# Editing a minibinder against a Microbacteriaceae nucleotidyltransferase

The starting design is a 69-residue minibinder that lays two helices across several strands and their adjoining loops on the target, a nucleotidyltransferase from Microbacteriaceae. Nothing here is measured: every structure and every effect on binding is a computed prediction.

Target sequence, possibly a single domain of the protein: MTTLIEPDIVALWLVDEVPVRLVWRGERWRASDVPTRIGSRPEDLWHPALTHPVEPWTGWRLQATSARGETLMFEVRQAGDGAWHLLRAFD

Starting binder sequence: PPPLTENTRRALLAFIIYYRRALRNGDPDFDAERVEREYIEAFVDMGGLSREEARRLISEAVREILAQQ

The two are predicted to dock like this:
Amino acid sequence: MTTLIEPDIVALWLVDEVPVRLVWRGERWRASDVPTRIGSRPEDLWHPALTHPVEPWTGWRLQATSARGETLMFEVRQAGDGAWHLLRAFD
Amino acid sequence: PPPLTENTRRALLAFIIYYRRALRNGDPDFDAERVEREYIEAFVDMGGLSREEARRLISEAVREILAQQ
């Protein structure tokens, strides 16, 4: 059983707050369709006790294509340290 | 040259984390030169840096990563 869970980190560039490029596993990917926002877990989105609002759209789902022509869907979320974490990548 | 954008600063963080993990894990497919080039080109393309600035930024980060090992 895996005892250490380390989410992959992606470099993500946004233009007008929309992802357009990412680097993942040392390879450049370009967004190839319109990205959509995904929120935090539902219990985190509308919690009234927080003194700083939880961004309901702290993450993104996007299709991206590498220079080699591989296309994947990426789901990413921005962590508390500001880095973008990969939630999953799939066909 | 302007200071790093927030996007580029966070991307540099992502580079550092990925590079450290690849070294720590002994990834046999890790190609340091290729990875450095890919991030340099991303910083040029999207980060608003000259290639010389991007190369310097990446080289300095790699030096610090290696010094901590």

Target Trp13, on a strand, is the center of the site. Binder Asn7 and Ala11 meet it from helix 1, and binder Ala42, Phe43 and Met46 from helix 2. Further along helix 1, binder Ala14 and Ile17 rest on target Ala11 and Ile9, and binder Arg21 and Arg24 form salt bridges with target Glu6. On helix 2, binder Glu38 pairs with target Arg28, and binder Asp45 with target Arg21.

Every edit is to the binder, and each variant is built on the running best, initially the starting design.

## Target Arg28 and the surroundings of target Trp13

E38N replaces a helix 2 glutamate that lies against target Gly26 and Arg28, making a salt bridge to the arginine and a hydrogen bond to its backbone. Predicted affinity is about the same, and the starting design stays. Binder Asn38 hydrogen bonds to target Arg28 and the backbone of target Gly26, while binder Ala42 loses touch with that arginine. The new hydrogen bonds may make up for the lost charge pair.

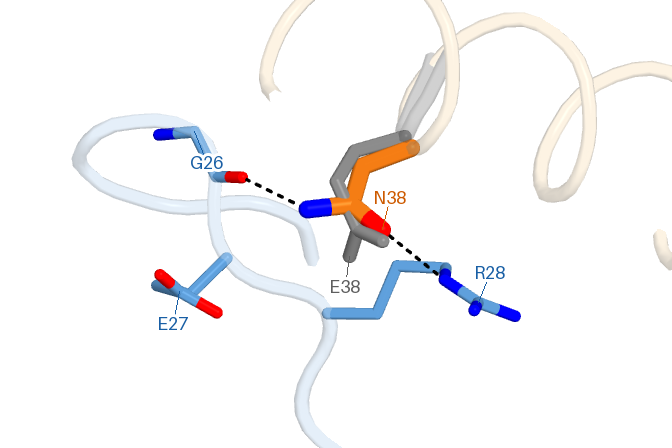
E38N beside target Gly26, Glu27 and Arg28, with the old side chain in gray, the new one in orange and target residues in blue. Each close-up shows one of several predicted models, with close polar atoms joined by dashes; the text follows the consensus of the predictions, so the two can differ.

T8N changes a helix 1 threonine that only grazes target Trp13. The edit is expected to enhance affinity, and this variant becomes the running best. Binder Asn8 now hydrogen bonds to the tryptophan. Its amide reaches further than the threonine hydroxyl, which probably turns a marginal contact into a specific one.

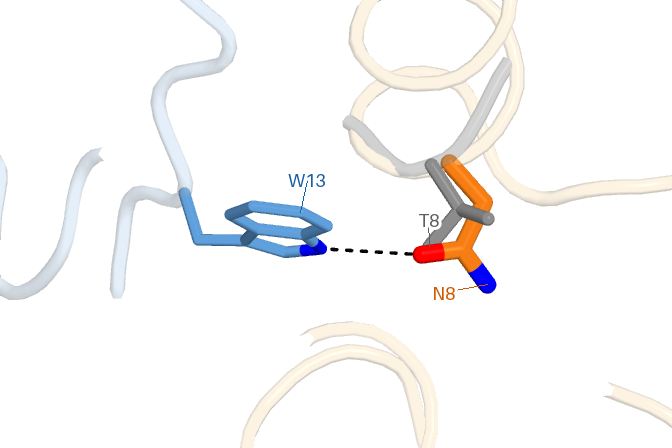
T8N and target Trp13.

A11F+Y18L alters two helix 1 residues: Ala11, which sits on target Trp13, and Tyr18, which covers target loop residues Arg25 and Gly26. The pair is predicted to destabilize the complex and is dropped. Binder Phe11 spreads over target Ala11, Trp13 and Val23, and binder Leu18 touches target Ile9 instead of the loop. The hydrogen bonds from binder Asn8 to target Trp13 and from binder Glu38 to the target Arg28 backbone disappear. Crowding at the center, loss of the loop contact, or both could be responsible.

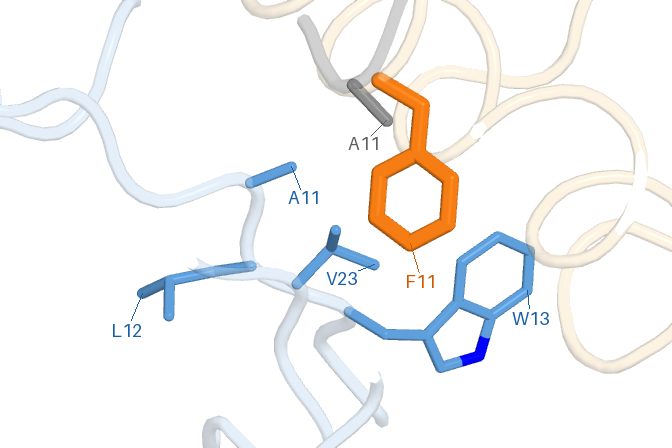
A11F among target Ala11, Leu12, Trp13 and Val23.

E38N is tried on the design carrying T8N, where binder Glu38 still contacts target Gly26 and pairs with target Arg28. No appreciable change in affinity is predicted, so the edit is not kept. Binder Asn38 bonds to the target Gly26 backbone and leans on target Arg28 without a hydrogen bond. The salt bridge seems replaceable, perhaps because water competes well for both charges.

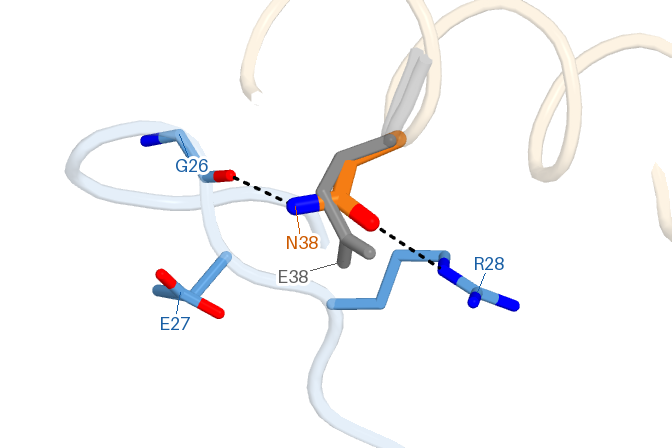
E38N with target Gly26, Glu27 and Arg28.

N7D puts a charge on a helix 1 residue that rests against target Trp13 and hydrogen bonds to the backbone of target Leu14. Predicted affinity is higher, and the edit joins T8N in the running best. Binder Asp7 keeps the same contacts, and binder Ala11 gains one with target Ala11. A carboxylate generally accepts a hydrogen bond from a backbone NH more strongly than an amide does, so the gain may come from strengthening an existing bond.

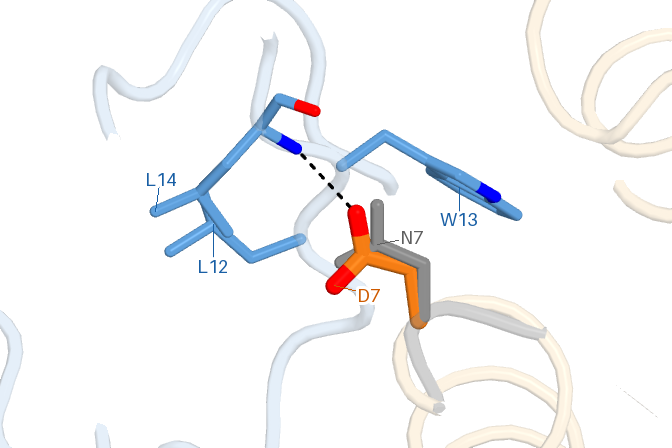
N7D alongside target Leu12, Trp13 and Leu14.

R10N+M46V edits both helices. In the running best, binder Arg10 lies against target Gly82, and binder Met46 against target Trp13, Val20 and Arg21. Together the edits are predicted to stabilize the complex, and both are carried forward. Binder Asn10 adds a hydrogen bond to the target Gly82 backbone, and binder Val46 keeps target Trp13 and Arg21 while giving up Val20. Binder Tyr18 also gains a bond to the target Arg25 backbone. Shorter side chains may lose less freedom on binding, though neither edit can be credited alone.

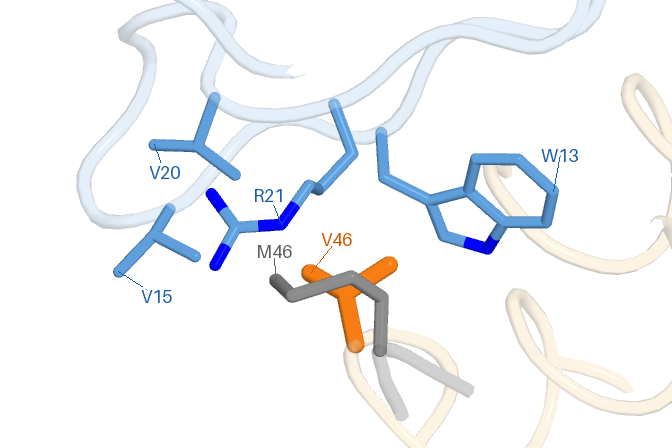
M46V near target Trp13, Val15, Val20 and Arg21.

E6Y+N8Y places two tyrosines early in helix 1, where binder Glu6 brushes target Gln78 and binder Asn8 hydrogen bonds to target Trp13. Predicted affinity is much lower, and the variant is discarded. Neither ring finds a lasting contact. The position 8 hydrogen bond is gone, and binder Asp7 loses its hold on target Trp13 and Leu14. Disruption of this polar anchor is the likely cause, although the variant does not separate the two edits.

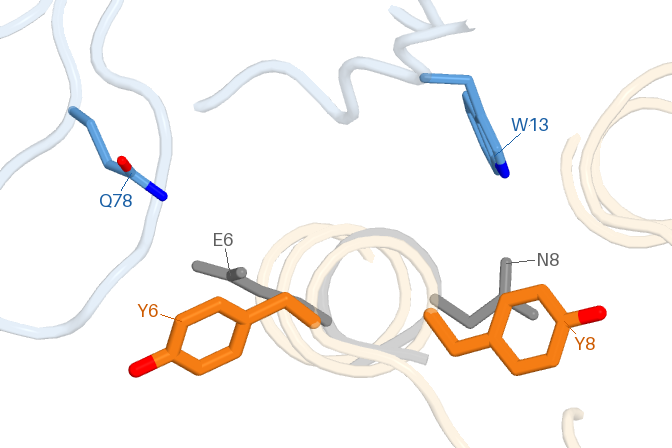
E6Y+N8Y with target Trp13 and Gln78.

## The polar rim

R34Y replaces a helix 2 arginine that only skims target Gly26 and Glu27. Affinity is expected to stay about level, and the running best is unchanged. Binder Tyr34 has similarly faint contact with those residues and with target Arg68, so the ring probably buries too little surface to matter.

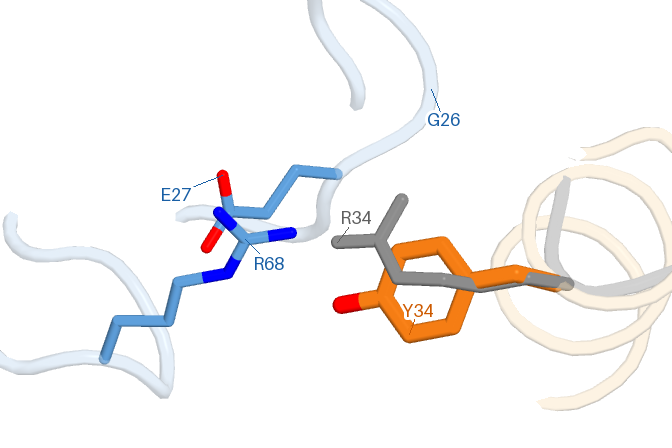
R34Y near target Gly26, Glu27 and Arg68.

R24H changes a helix 1 arginine that forms a salt bridge with target Glu6, in a loop. The complex is predicted to be about as stable as before, and the edit is set aside. Binder His24 has no persistent partner on the target. Binder Arg21 still pairs with the same glutamate, which may make a second arginine redundant.

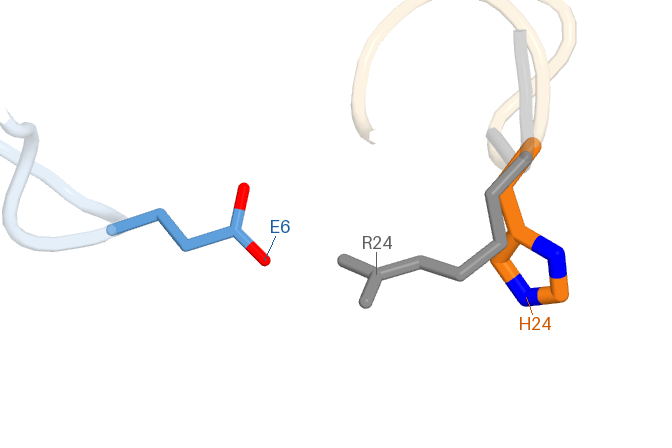
R24H and target Glu6.

E38N returns on the current running best, whose Glu38 touches target Gly26, Glu27 and Arg28 and holds that arginine by both side chain and backbone. Predicted affinity hardly moves, and the glutamate stays. Binder Asn38 hydrogen bonds to target Arg28 and the target Gly26 backbone. Binder Arg34 gains a salt bridge with target Glu27, while binder Tyr18 loses part of its grip on the loop. These exchanges appear to cancel.

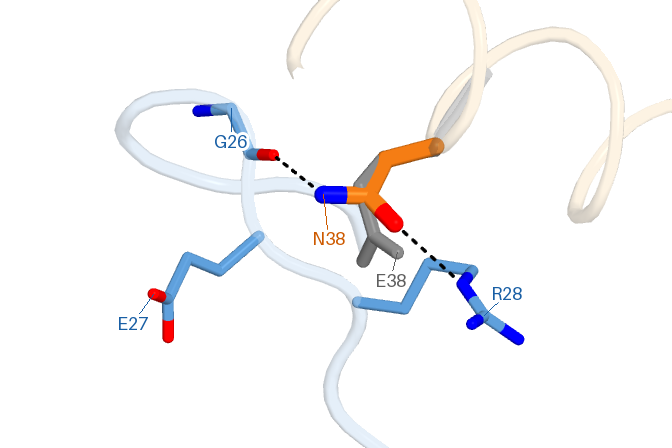
E38N next to target Gly26, Glu27 and Arg28.

R9N shortens a helix 1 side chain in glancing contact with target Asp81. The edit is expected to have little effect on affinity and is not adopted. Binder Asn9 makes no regular contact. Despite the opposite charges, the arginine was probably too loosely engaged with the aspartate to contribute much.

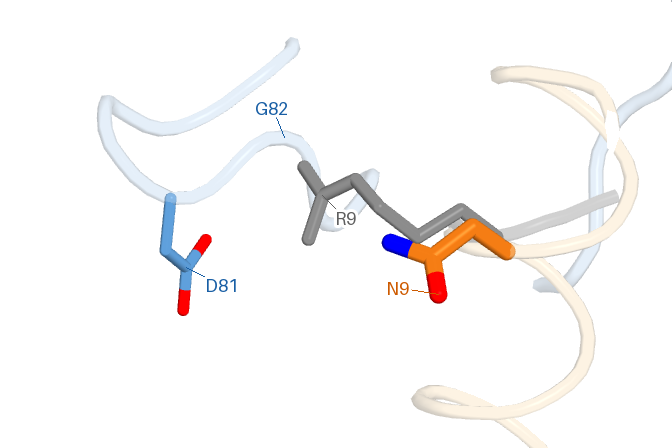
R9N near target Asp81 and Gly82.

## The hydrophobic face of the strands

Y39F removes the hydroxyl from a helix 2 tyrosine resting on target Val23. Predicted stability is essentially unchanged, so the tyrosine remains. Binder Phe39 keeps that contact and reaches target Ala11, but binder Ala11 loses the same partner and binder Tyr18 loosens on the loop. The ring, more than the hydroxyl, seems to be what suits this nonpolar patch.

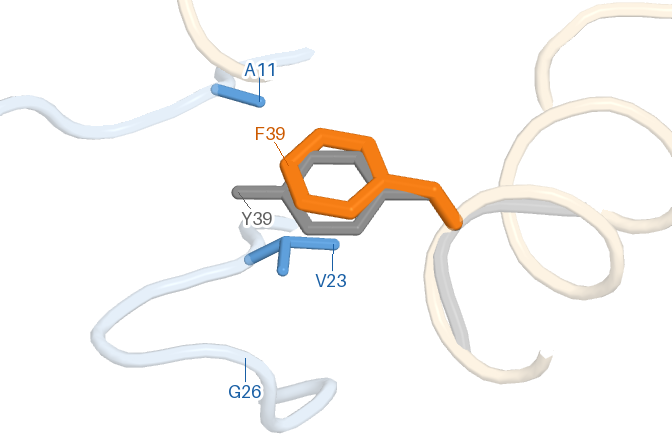
Y39F with target Ala11, Val23 and Gly26.

A11F, now on its own, enlarges the binder alanine that sits against target Ala11 and Trp13. It is expected to reduce affinity sharply and is rejected. Binder Phe11 touches target Ala11, Leu12 and Val23, but not Trp13. Binder Asp7 and Asn8 both lose their hydrogen bonds, though the backbone of binder Val46 gains one to target Trp13. The ring probably pushes the start of helix 1 out of position, which fits the loss of the binder Asn8 bond in both variants containing A11F.

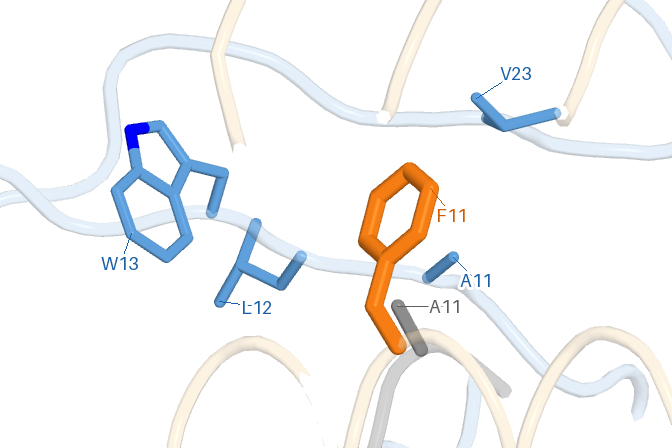
A11F beside target Ala11, Leu12, Trp13 and Val23.

A42T adds a branched side chain on helix 2, where the alanine contacts target Trp13 and Arg28. Predicted affinity is comparable, and the alanine is retained. Binder Thr42 stays on target Trp13 and trades target Arg28 for Val23. There seems to be room here for a slightly larger residue, with no net benefit from the trade.

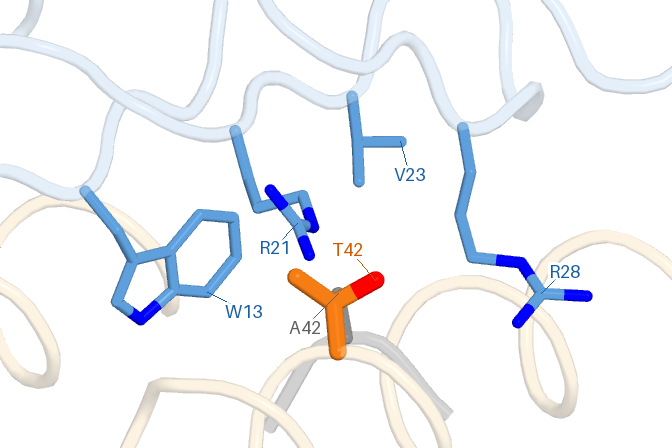
A42T among target Trp13, Arg21, Val23 and Arg28.

## The flanks of the site and the helix 2 face

N10L+Y39F makes two binder positions less polar. Asn10 lies on target Gly82 and bonds to its backbone, and Tyr39 contacts target Val23. The pair is predicted neither to stabilize nor to destabilize the complex appreciably, and the running best stands. Binder Leu10 touches target Gly82 without the hydrogen bond, binder Phe39 again reaches target Ala11, and binder Leu13 leaves target Ala83. Since Y39F alone is also neutral, the position 10 hydrogen bond looks dispensable.

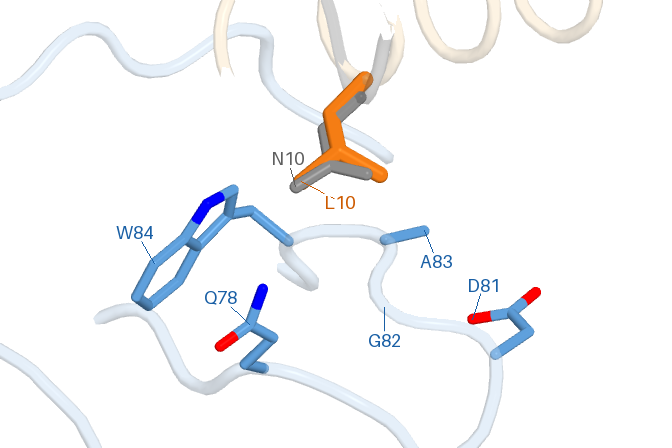
N10L with target Gln78, Asp81, Gly82, Ala83 and Trp84.

R24I+A42V replaces the binder arginine paired with target Glu6 and the binder alanine against target Trp13 and Arg28. Expected affinity is much the same, and neither edit is kept. Binder Ile24 makes no lasting contact, whereas binder Val42 touches target Trp13, Arg21, Val23 and Arg28. A loss could be offsetting a gain, but the neutral R24H and A42T variants suggest that both positions are simply tolerant.

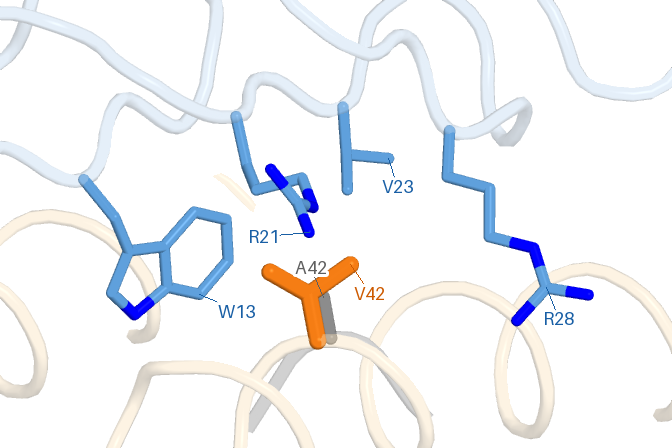
A42V among target Trp13, Arg21, Val23 and Arg28.

E6A trims the helix 1 glutamate that brushes target Gln78. Predicted affinity holds steady, and the glutamate stays in the running best. Binder Ala6 does not engage the target, so the original contact apparently adds little. This points toward N8Y as the main problem in E6Y+N8Y, although alanine does not test whether a tyrosine fits at position 6.

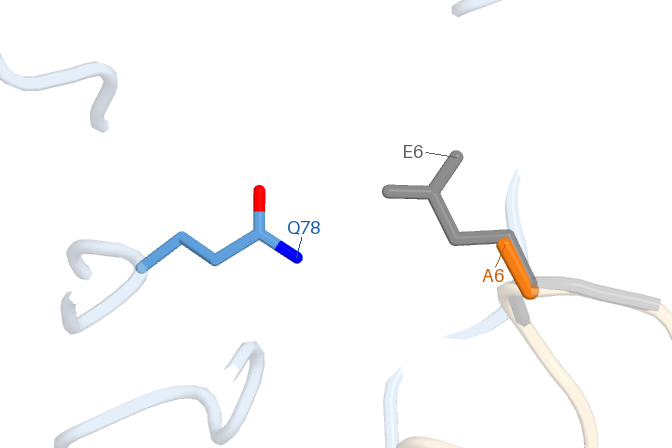
E6A and target Gln78.

R34Q removes the charge from the binder residue that skims target Gly26 and Glu27. The complex is predicted to be similarly stable, and the edit is left out. Binder Gln34 has no consistent target contact. Together with R34Y, this suggests that a positive charge is not needed here.

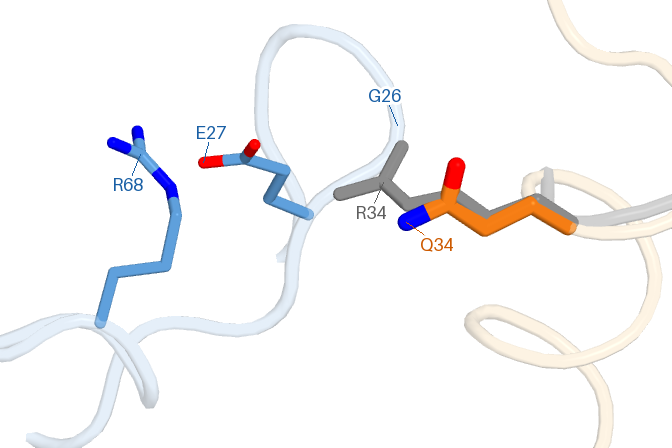
R34Q near target Gly26, Glu27 and Arg68.

R34E+V46L reverses the charge of binder Arg34, at the fringe of target Gly26 and Glu27, and lengthens binder Val46, which rests on target Trp13 and Arg21. The combination is predicted to destabilize the complex greatly and is not carried forward. Binder Glu34 finds no steady partner, and binder Leu46 touches the same residues as the valine. Binder Tyr18 leaves target Gly26, and binder Glu38 loses target Glu27 and its bond to the target Arg28 backbone. Repulsion from target Glu27 could explain why glutamate differs from the uncharged replacements at position 34. Leucine might instead fit poorly and shift helix 2, and neither edit is tested alone.

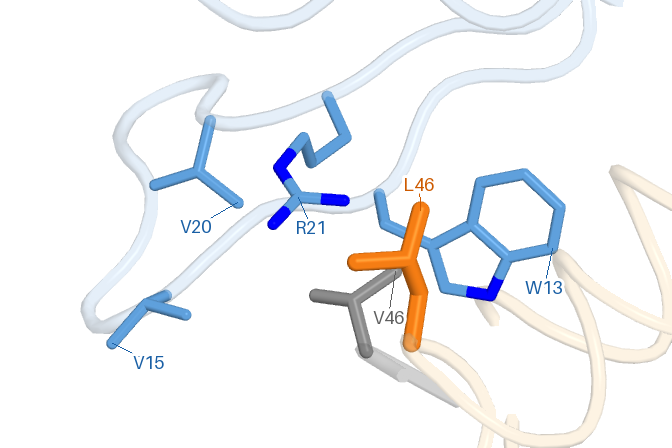
V46L beside target Trp13, Val15, Val20 and Arg21.

## The whole interface

The overall best design carries N7D+T8N+R10N+M46V. Its predicted affinity is much higher than that of the starting design, and its interface is modelled with confidence.

Final binder sequence: PPPLTEDNRNALLAFIIYYRRALRNGDPDFDAERVEREYIEAFVDVGGLSREEARRLISEAVREILAQQ

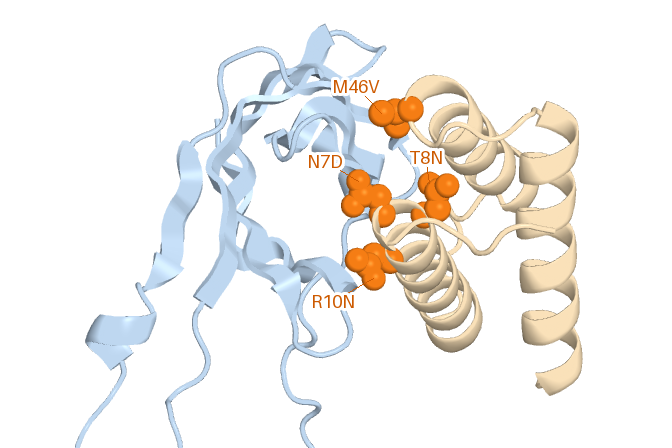
The final complex, with the target in pale blue, the binder in pale orange and the side chains changed by N7D+T8N+R10N+M46V as orange spheres.

The predictions favor a binder that surrounds target Trp13 and anchors beside it with short polar side chains: aspartate at binder position 7 for the target Leu14 backbone, and asparagine at 8 for the tryptophan itself. The nonpolar part of the binder's face works with alanine at 11, a small or branched residue at 42 and either tyrosine or phenylalanine at 39. Binder Asn10 and Val46 are favored as a pair, though leucine appears acceptable at 10.

Binder Ala14, Ile17, Arg21 and Phe43 also carry contacts, but their preferences are untested, and binder Tyr18, on the target Arg25 and Gly26 loop, is never edited alone. At the rim, the charges at binder positions 6, 9, 24, 34 and 38 can each be removed with little predicted effect.

The predictions argue against a bulky ring at binder position 11, tyrosines at 6 and 8 together, and glutamate at 34 combined with leucine at 46. On this target they favor preserving the hydrogen bonds around Trp13 over adding contacts with larger side chains.